# An antibody against the acidic face of a sulfur carrier protein

A glutamate near the end of an acidic helix marked this site on the molybdopterin synthase sulfur carrier subunit from a Chloroflexota bacterium. In the starting antibody Fv, the heavy chain (HC) met that glutamate with a tyrosine and a lysine, while the light chain (LC) covered a neighbouring, less polar patch. All structures and binding effects described here came from computation, not experiment.

Target sequence: MSVSIYIPSPFRTITGSKDYISAVGNTVEDILDSIEEQYPGFSHLVFDEQHKLPGHINIYLNNQEIHEIEGLQTKVRSGDQLAIIPALAGGTM

Starting design: VH: QVQLQQPGAELVKPGASVKLSCKASGYTFTNRYINWVKQRPGQGLEWIGNILPLSGLTNYNERFKSKATLTVDTSSSTAYMQLSSLTSDDSAVYYCARKEYPDTQFAYWGQGTLVTVSA VL: EIVMTQAAPSVPVTPGESVSISCRSSKSLEVLGEVNLLYWFLQRPGQSPQLLIYRASNRFSGVPDRFSGSGSGTAFTLRISRVEAEDVGVYYCLQDLELQKTFGAGTKLELK

Numbering runs sequentially along each chain, not by an antibody scheme. Antibody residues carry HC or LC, and all others belong to the target. Each trial was compared with the working design, the best one up to that point.

## The acidic helix and its flanks

Trial 1 changed HC Asn31 to Ser and LC Asp96 to Arg. The asparagine had rested against Asp30, and the aspartate had grazed Pro40. The pair was predicted to strengthen binding and entered the working design. The serine hydrogen-bonded to Asp30, while the arginine formed a salt bridge with Glu37 and bonded to the backbone of Glu36 and Glu37. Either donor could have helped on this acidic surface.

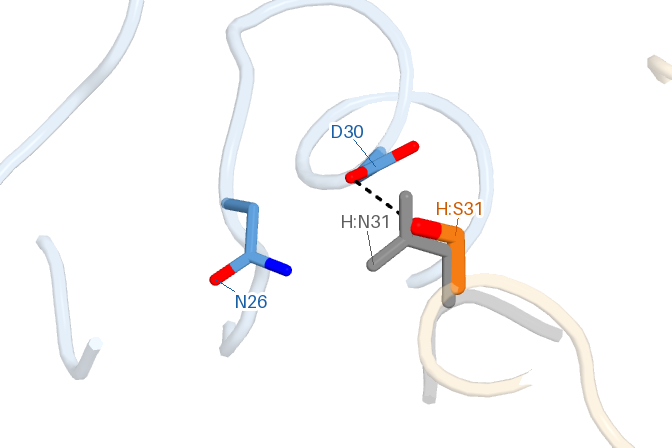
HC Asn31 to Ser near Asn26 and Asp30, with the old side chain gray, the new one orange and target residues blue. These views use one predicted model apiece and draw its polar contacts as dashes; the text counts only contacts that most of the models share.

Trial 2 changed HC Tyr33, which lay against Glu37, to Leu. This was predicted to weaken binding greatly. No reliable bound arrangement emerged, so the new contacts could not be read.

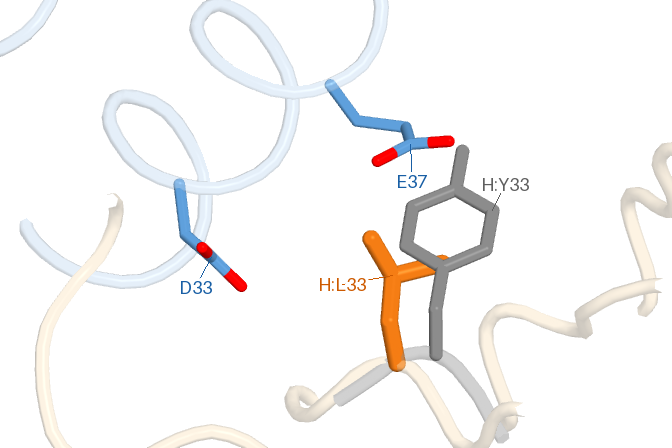
HC Tyr33 to Leu, with Asp33 and Glu37.

Trial 3 combined LC Arg96 to Ala with LC Gln100 to Pro. The arginine had engaged Glu36, Glu37 and Pro40, whereas the glutamine had no lasting contact. Binding was predicted to strengthen, and both substitutions were kept. The alanine only brushed Pro40 and the proline stayed off the target, but HC Ser31 gained a hydrogen bond to Asn26 and HC Pro102 settled against Glu29 and Asp33. The arginine's salt bridge was evidently dispensable here, perhaps because the loops now sat better.

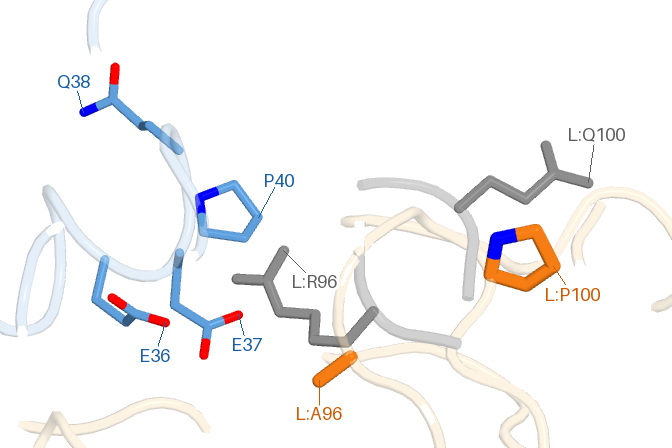
LC Arg96 to Ala and LC Gln100 to Pro, with Glu36, Glu37, Gln38 and Pro40.

In trial 4, HC Leu52 to Glu altered a contact with Val24, and LC Val31 to Thr altered a residue skimming Ile14, Pro40 and Gly41. Predicted binding was essentially unchanged, so neither was adopted. The glutamate stayed against Val24 and hydrogen-bonded to Ser34, while the threonine remained peripheral. Bonds lost elsewhere, to Asn26 and His44, may have cancelled any gain.

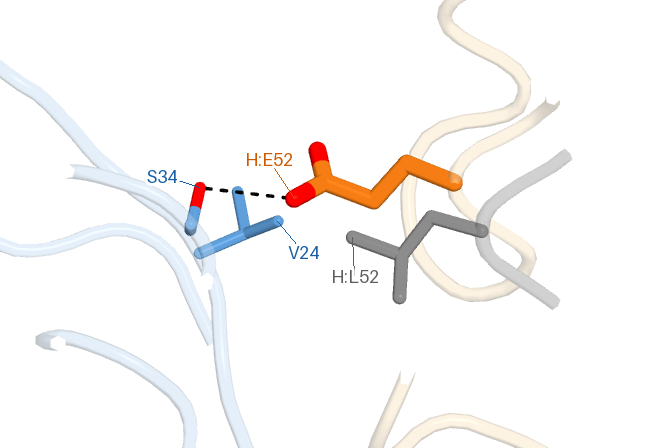
HC Leu52 to Glu, with Val24 and Ser34.

Trial 5 paired HC Thr28 to Asn, at the fringe of Asn26, with HC Tyr33 to Leu, against Glu37. Together they were predicted to weaken binding sharply. The asparagine bonded to Asn26 and the leucine still touched Glu37, but HC Ser31 lost its bond to Asn26 and HC Arg32 left Asp33. Leucine may have been a poor stand-in for the broad, flat ring.

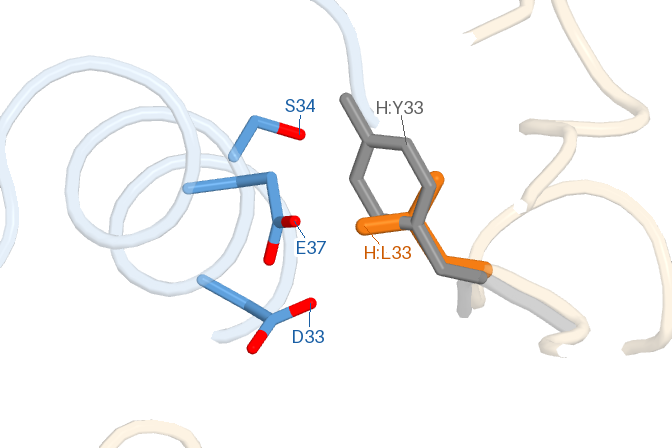
HC Tyr33 to Leu, with Asp33, Ser34 and Glu37.

Trial 6 made the same HC Tyr33 to Leu substitution beside Glu37, now with HC Leu57 to Val at a position lacking stable contact. The combination was predicted to weaken binding. Leucine again reached Glu37 and the valine made no steady contact, but hydrogen bonds from HC Asn50 to Glu37 and LC Tyr54 to His51 disappeared. The repeated losses pointed to the missing tyrosine.

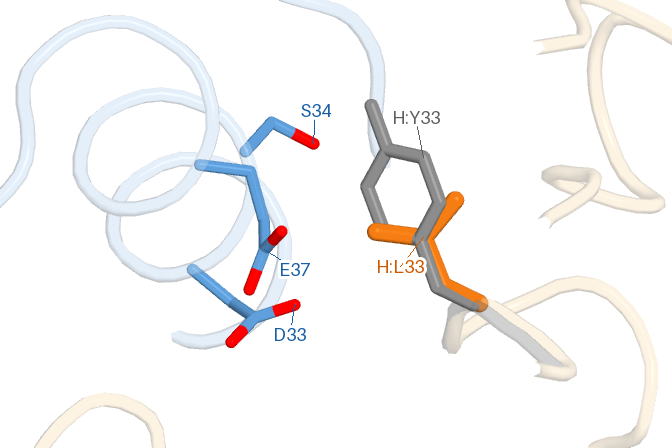
HC Tyr33 to Leu beside Asp33, Ser34 and Glu37.

Trial 7 changed HC Ser55 to Asn, at the edge of Val24, and LC Lys101 to Arg, in a salt bridge with Glu37. Binding was predicted to weaken. Both contacts survived, yet HC Asn50 lost its bond to Glu37 and HC packing on Glu29 and Asp33 loosened. The bulkier arginine may have disturbed its neighbours, though its effect was not isolated.

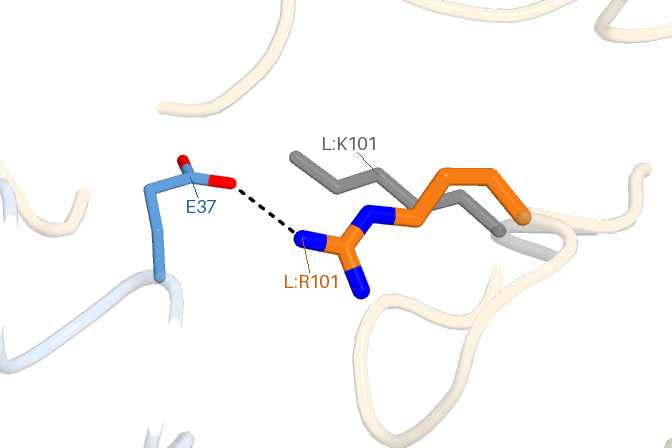
LC Lys101 to Arg, with Glu37.

## HC CDR3 and the neighbouring loops

Trial 8 introduced HC Leu54 to Ser and HC Pro102 to Phe. The leucine had covered Val24 and Gly25, and the proline had nestled against Glu29, Asp33 and Phe47. These substitutions were predicted to weaken binding substantially. The serine bonded to Asn26 and Asp30, while HC Thr30 and HC Ser31 lost their hydrogen bonds there. The phenylalanine additionally reached Leu32 and Ser43. The new contacts may have come at the expense of better ones.

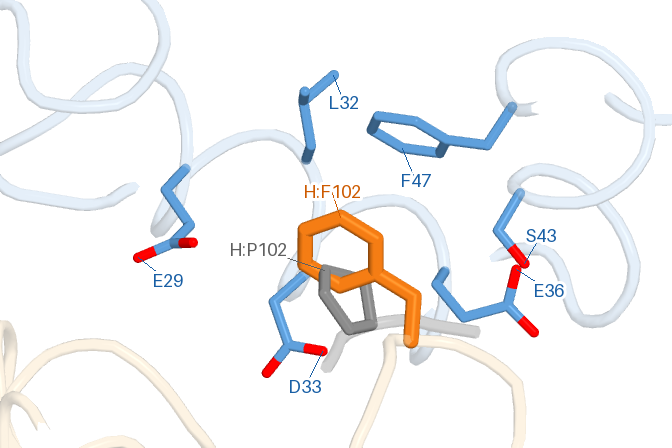
HC Pro102 to Phe, with Glu29, Leu32, Asp33, Glu36, Ser43 and Phe47.

Trial 9 changed HC Pro102 to Asn, at the same Glu29, Asp33 and Phe47 patch, and HC Thr104 to Ser, which had been just within reach of His51. The pair was predicted to weaken binding severely, and the complex could not be modelled with confidence. Proline restricts the backbone, so a looser loop was one possible cause.

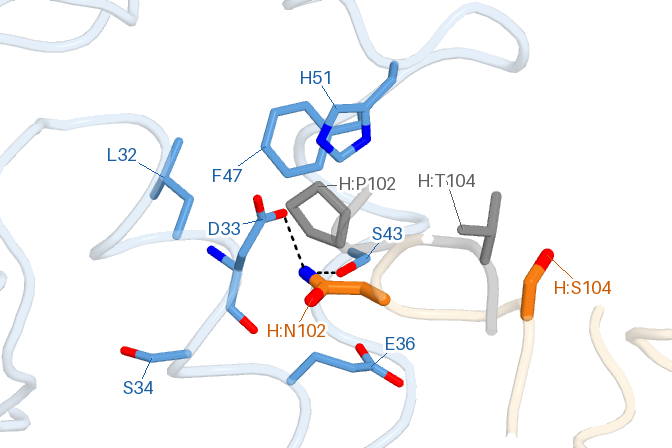
HC Pro102 to Asn and HC Thr104 to Ser, with target residues including Asp33, Phe47 and His51.

Trial 10 made HC Arg32 to Tyr and HC Lys99 to Arg. The original arginine had formed salt bridges with Glu29 and Asp30, and the lysine with Asp33 and Glu37. Binding was predicted to weaken greatly, with no trustworthy placement of the antibody. Removing one positive charge and reshaping another plausibly spoiled the match to the helix.

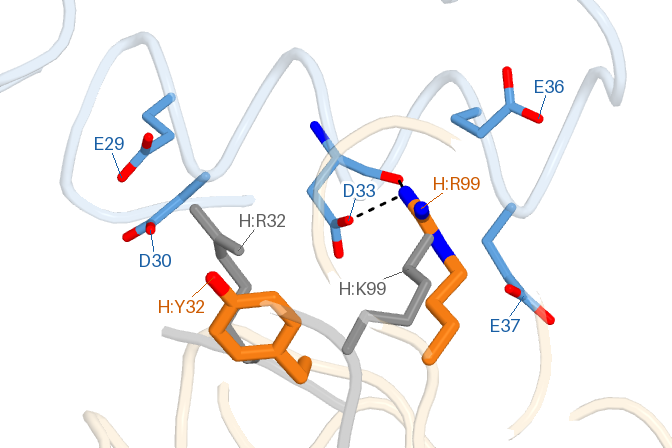
HC Lys99 to Arg and HC Arg32 to Tyr, with Glu29, Asp30, Asp33, Glu36 and Glu37.

Trial 11 changed HC Glu100, which had no persistent target contact, to Lys. The substitution was predicted to strengthen binding and joined the working design. The lysine made no steady contact either, although HC Asp103 now met Phe47 and LC Leu32 met His44. Since charges act at a distance, the reversal probably eased repulsion from the acidic target.

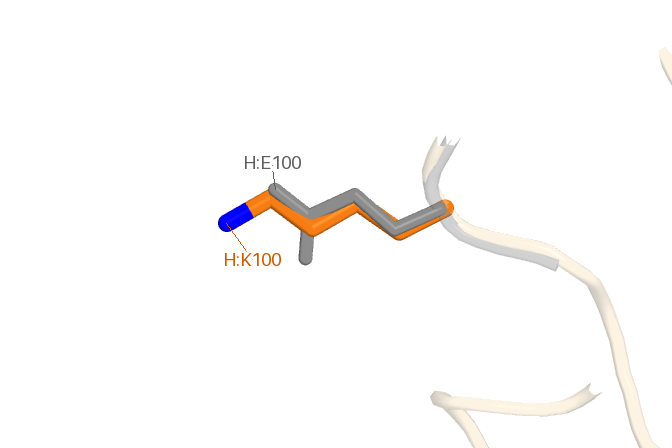
HC Glu100 to Lys, with no target residue near enough to draw.

## Around His44, Pro40 and His51

Trial 12 combined HC Arg32 to Lys with LC Val35 to Leu. The arginine had paired with Glu29 and Asp30 and leaned on Asp33, and the valine had touched His44. This was predicted to weaken binding. Lysine preserved the salt bridges but not the Asp33 packing. Leucine reached Gly41 as well as His44, while LC Glu34 lost its hold on His44. Either disturbance could have been responsible.

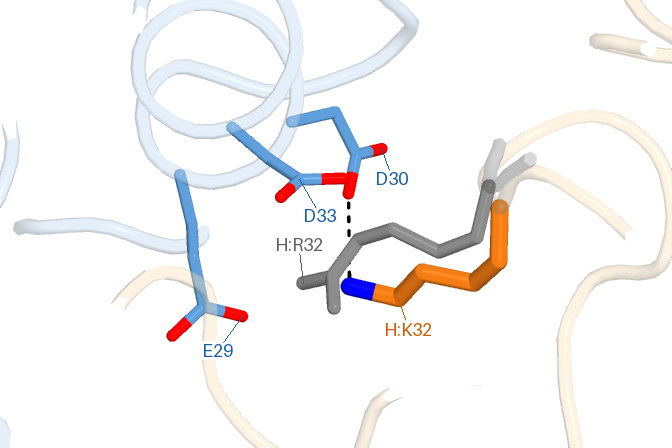
HC Arg32 to Lys, with Glu29, Asp30 and Asp33.

In trial 13, HC Ser55 to Asn, on the margin of Val24, accompanied LC Leu37 to Ile, over Pro40 and Gly41. Binding was predicted to weaken. The asparagine remained marginal, but the isoleucine left Pro40 and scarcely reached Gly41, and LC Arg55 lost a hydrogen bond to His44. Isoleucine branches closer to the backbone, which may have suited this patch less well.

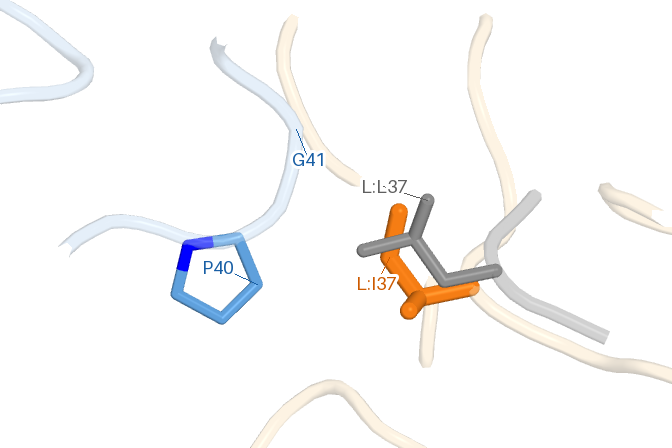
LC Leu37 to Ile, with Pro40 and Gly41.

Trial 14 changed HC Asp103 to His and LC Ala96 to Leu. The aspartate had touched Phe47 and hydrogen-bonded to His51, while the alanine had grazed Pro40. The substitutions were predicted to weaken binding. Histidine stayed against His51 but bonded to Ser43 instead, and leucine gained nothing. Salt bridges from HC Arg32 to Glu29 and HC Lys99 to Glu37 were lost, suggesting a less favorable seat on the helix.

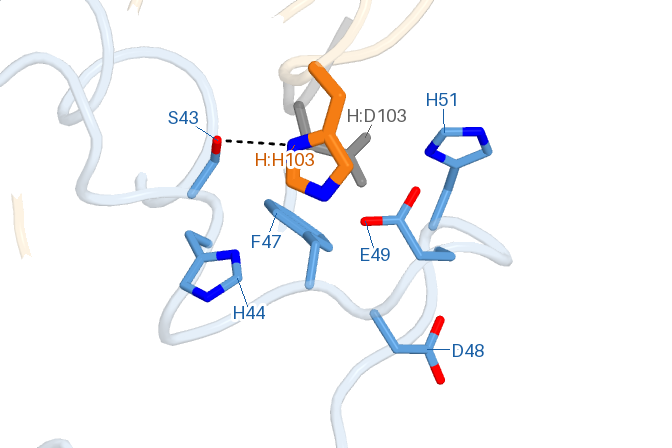
HC Asp103 to His, with target residues including Ser43, Phe47 and His51.

## The HC loops from Val24 to the helix

Trial 15 made HC Tyr33 to Ile, against Glu37, and HC Leu54 to Met, over Val24 and Gly25. Binding was predicted to weaken markedly. Isoleucine retained the Glu37 contact and methionine spread to Met1 and Asn26, but HC Arg32 came away from Asp33. As with leucine, an aliphatic side chain seemed unable to replace the tyrosine, although methionine may have contributed.

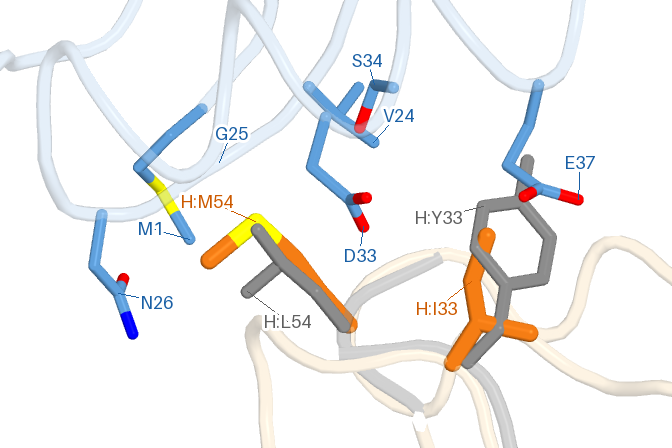
HC Leu54 to Met and HC Tyr33 to Ile, with target residues including Met1, Val24, Asn26 and Glu37.

Trial 16 changed HC Ser55, in glancing contact with Val24, to Asp. It was predicted to leave binding about the same and was not retained. The aspartate also only skirted Val24, probably too far out for its charge to matter much.

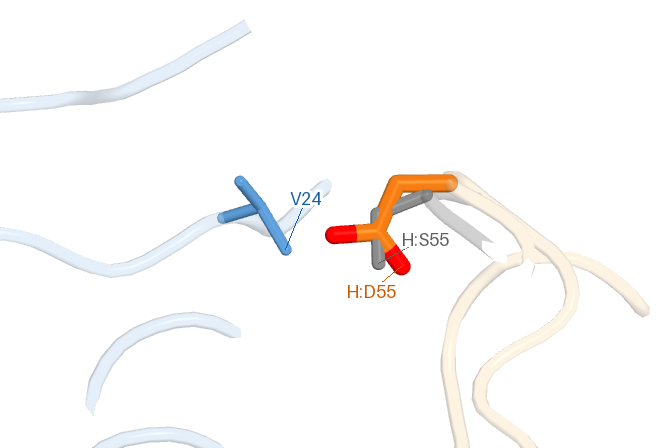
HC Ser55 to Asp, with Val24.

Trial 17 made HC Pro102 to Phe alone, where the proline met Glu29, Asp33 and Phe47. This was predicted to weaken binding greatly. The ring kept those partners and added Leu32, Glu36 and Ser43, while HC Asp103 lost Phe47. Together with the earlier asparagine variant, this suggested that proline's compact shape and rigidity mattered more than wider contact.

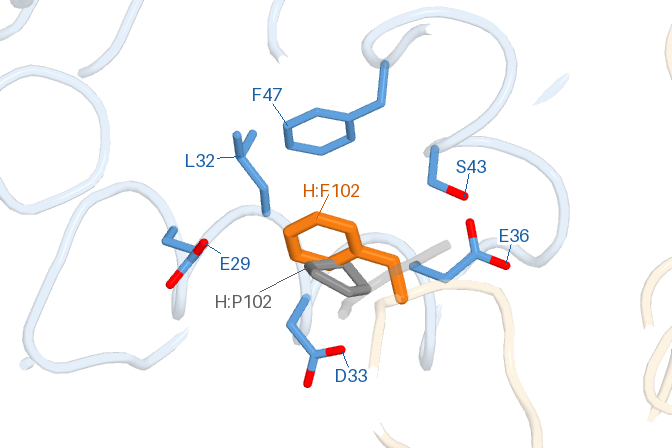
HC Pro102 to Phe among Glu29, Leu32, Asp33, Glu36, Ser43 and Phe47.

Trial 18 changed HC Ser31, hydrogen-bonded to Asn26 and Asp30, to Lys. Binding was predicted to weaken sharply. Lysine formed a salt bridge with Asp30 but gave up the bond to Asn26. The position apparently suited a small hydroxyl better than a long, flexible cation, even beside an acid.

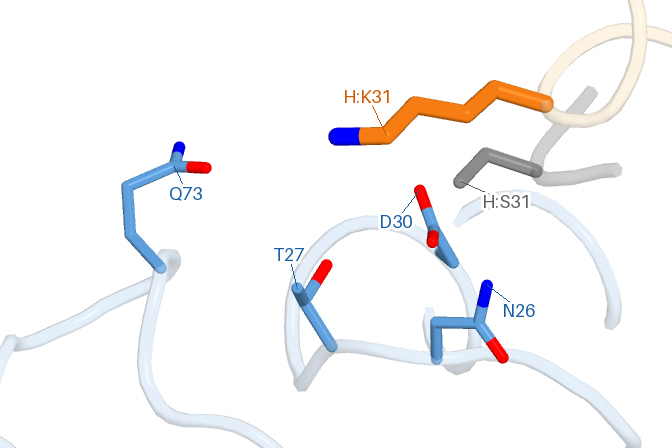
HC Ser31 to Lys, with Asn26, Thr27, Asp30 and Gln73.

## The whole interface

The best design was the one reached in trial 11. Relative to the start it carried HC Asn31 to Ser, HC Glu100 to Lys, LC Asp96 to Ala and LC Gln100 to Pro. Together these were predicted to strengthen binding greatly, and the interface was modelled with confidence. Only the gain from HC Lys100 was isolated.

Final design: VH: QVQLQQPGAELVKPGASVKLSCKASGYTFTSRYINWVKQRPGQGLEWIGNILPLSGLTNYNERFKSKATLTVDTSSSTAYMQLSSLTSDDSAVYYCARKKYPDTQFAYWGQGTLVTVSA VL: EIVMTQAAPSVPVTPGESVSISCRSSKSLEVLGEVNLLYWFLQRPGQSPQLLIYRASNRFSGVPDRFSGSGSGTAFTLRISRVEAEDVGVYYCLQALELPKTFGAGTKLELK

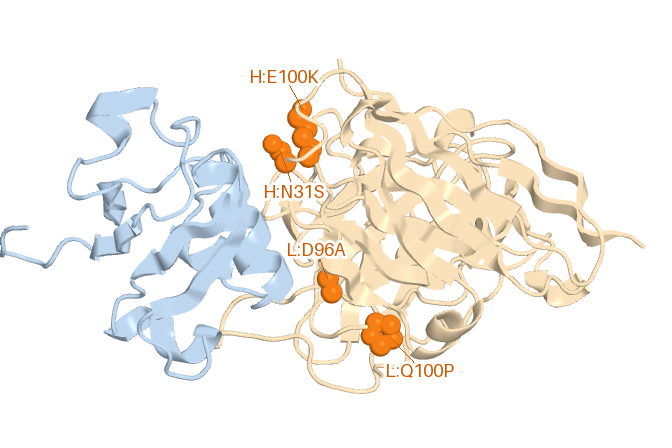
The final complex, with the target pale blue, the binder pale orange and side chains that differ from the start as orange spheres.

The predictions favored well-placed positive charge along the acidic helix: HC Arg32 at Glu29 and Asp30, HC Lys99 at Asp33 and Glu37, and LC Lys101 at Glu37, backed by lysine at HC position 100. They also favored a small hydrogen-bonding serine at HC 31, an aromatic tyrosine at HC 33 and a rigid proline at HC 102. Paired substitutions gave less certain support for HC Asp103 at His51, and for nonpolar packing by HC Leu54 on Val24, LC Val35 on His44 and LC Leu37 on Pro40.

The predictions argued against aliphatic residues at HC 33, bulk in place of HC Pro102, and a long charged side chain at HC 31. Even conservative exchanges between lysine and arginine appeared only in designs predicted to bind less well. An added contact or salt bridge was a poor guide unless the surrounding fit survived with it.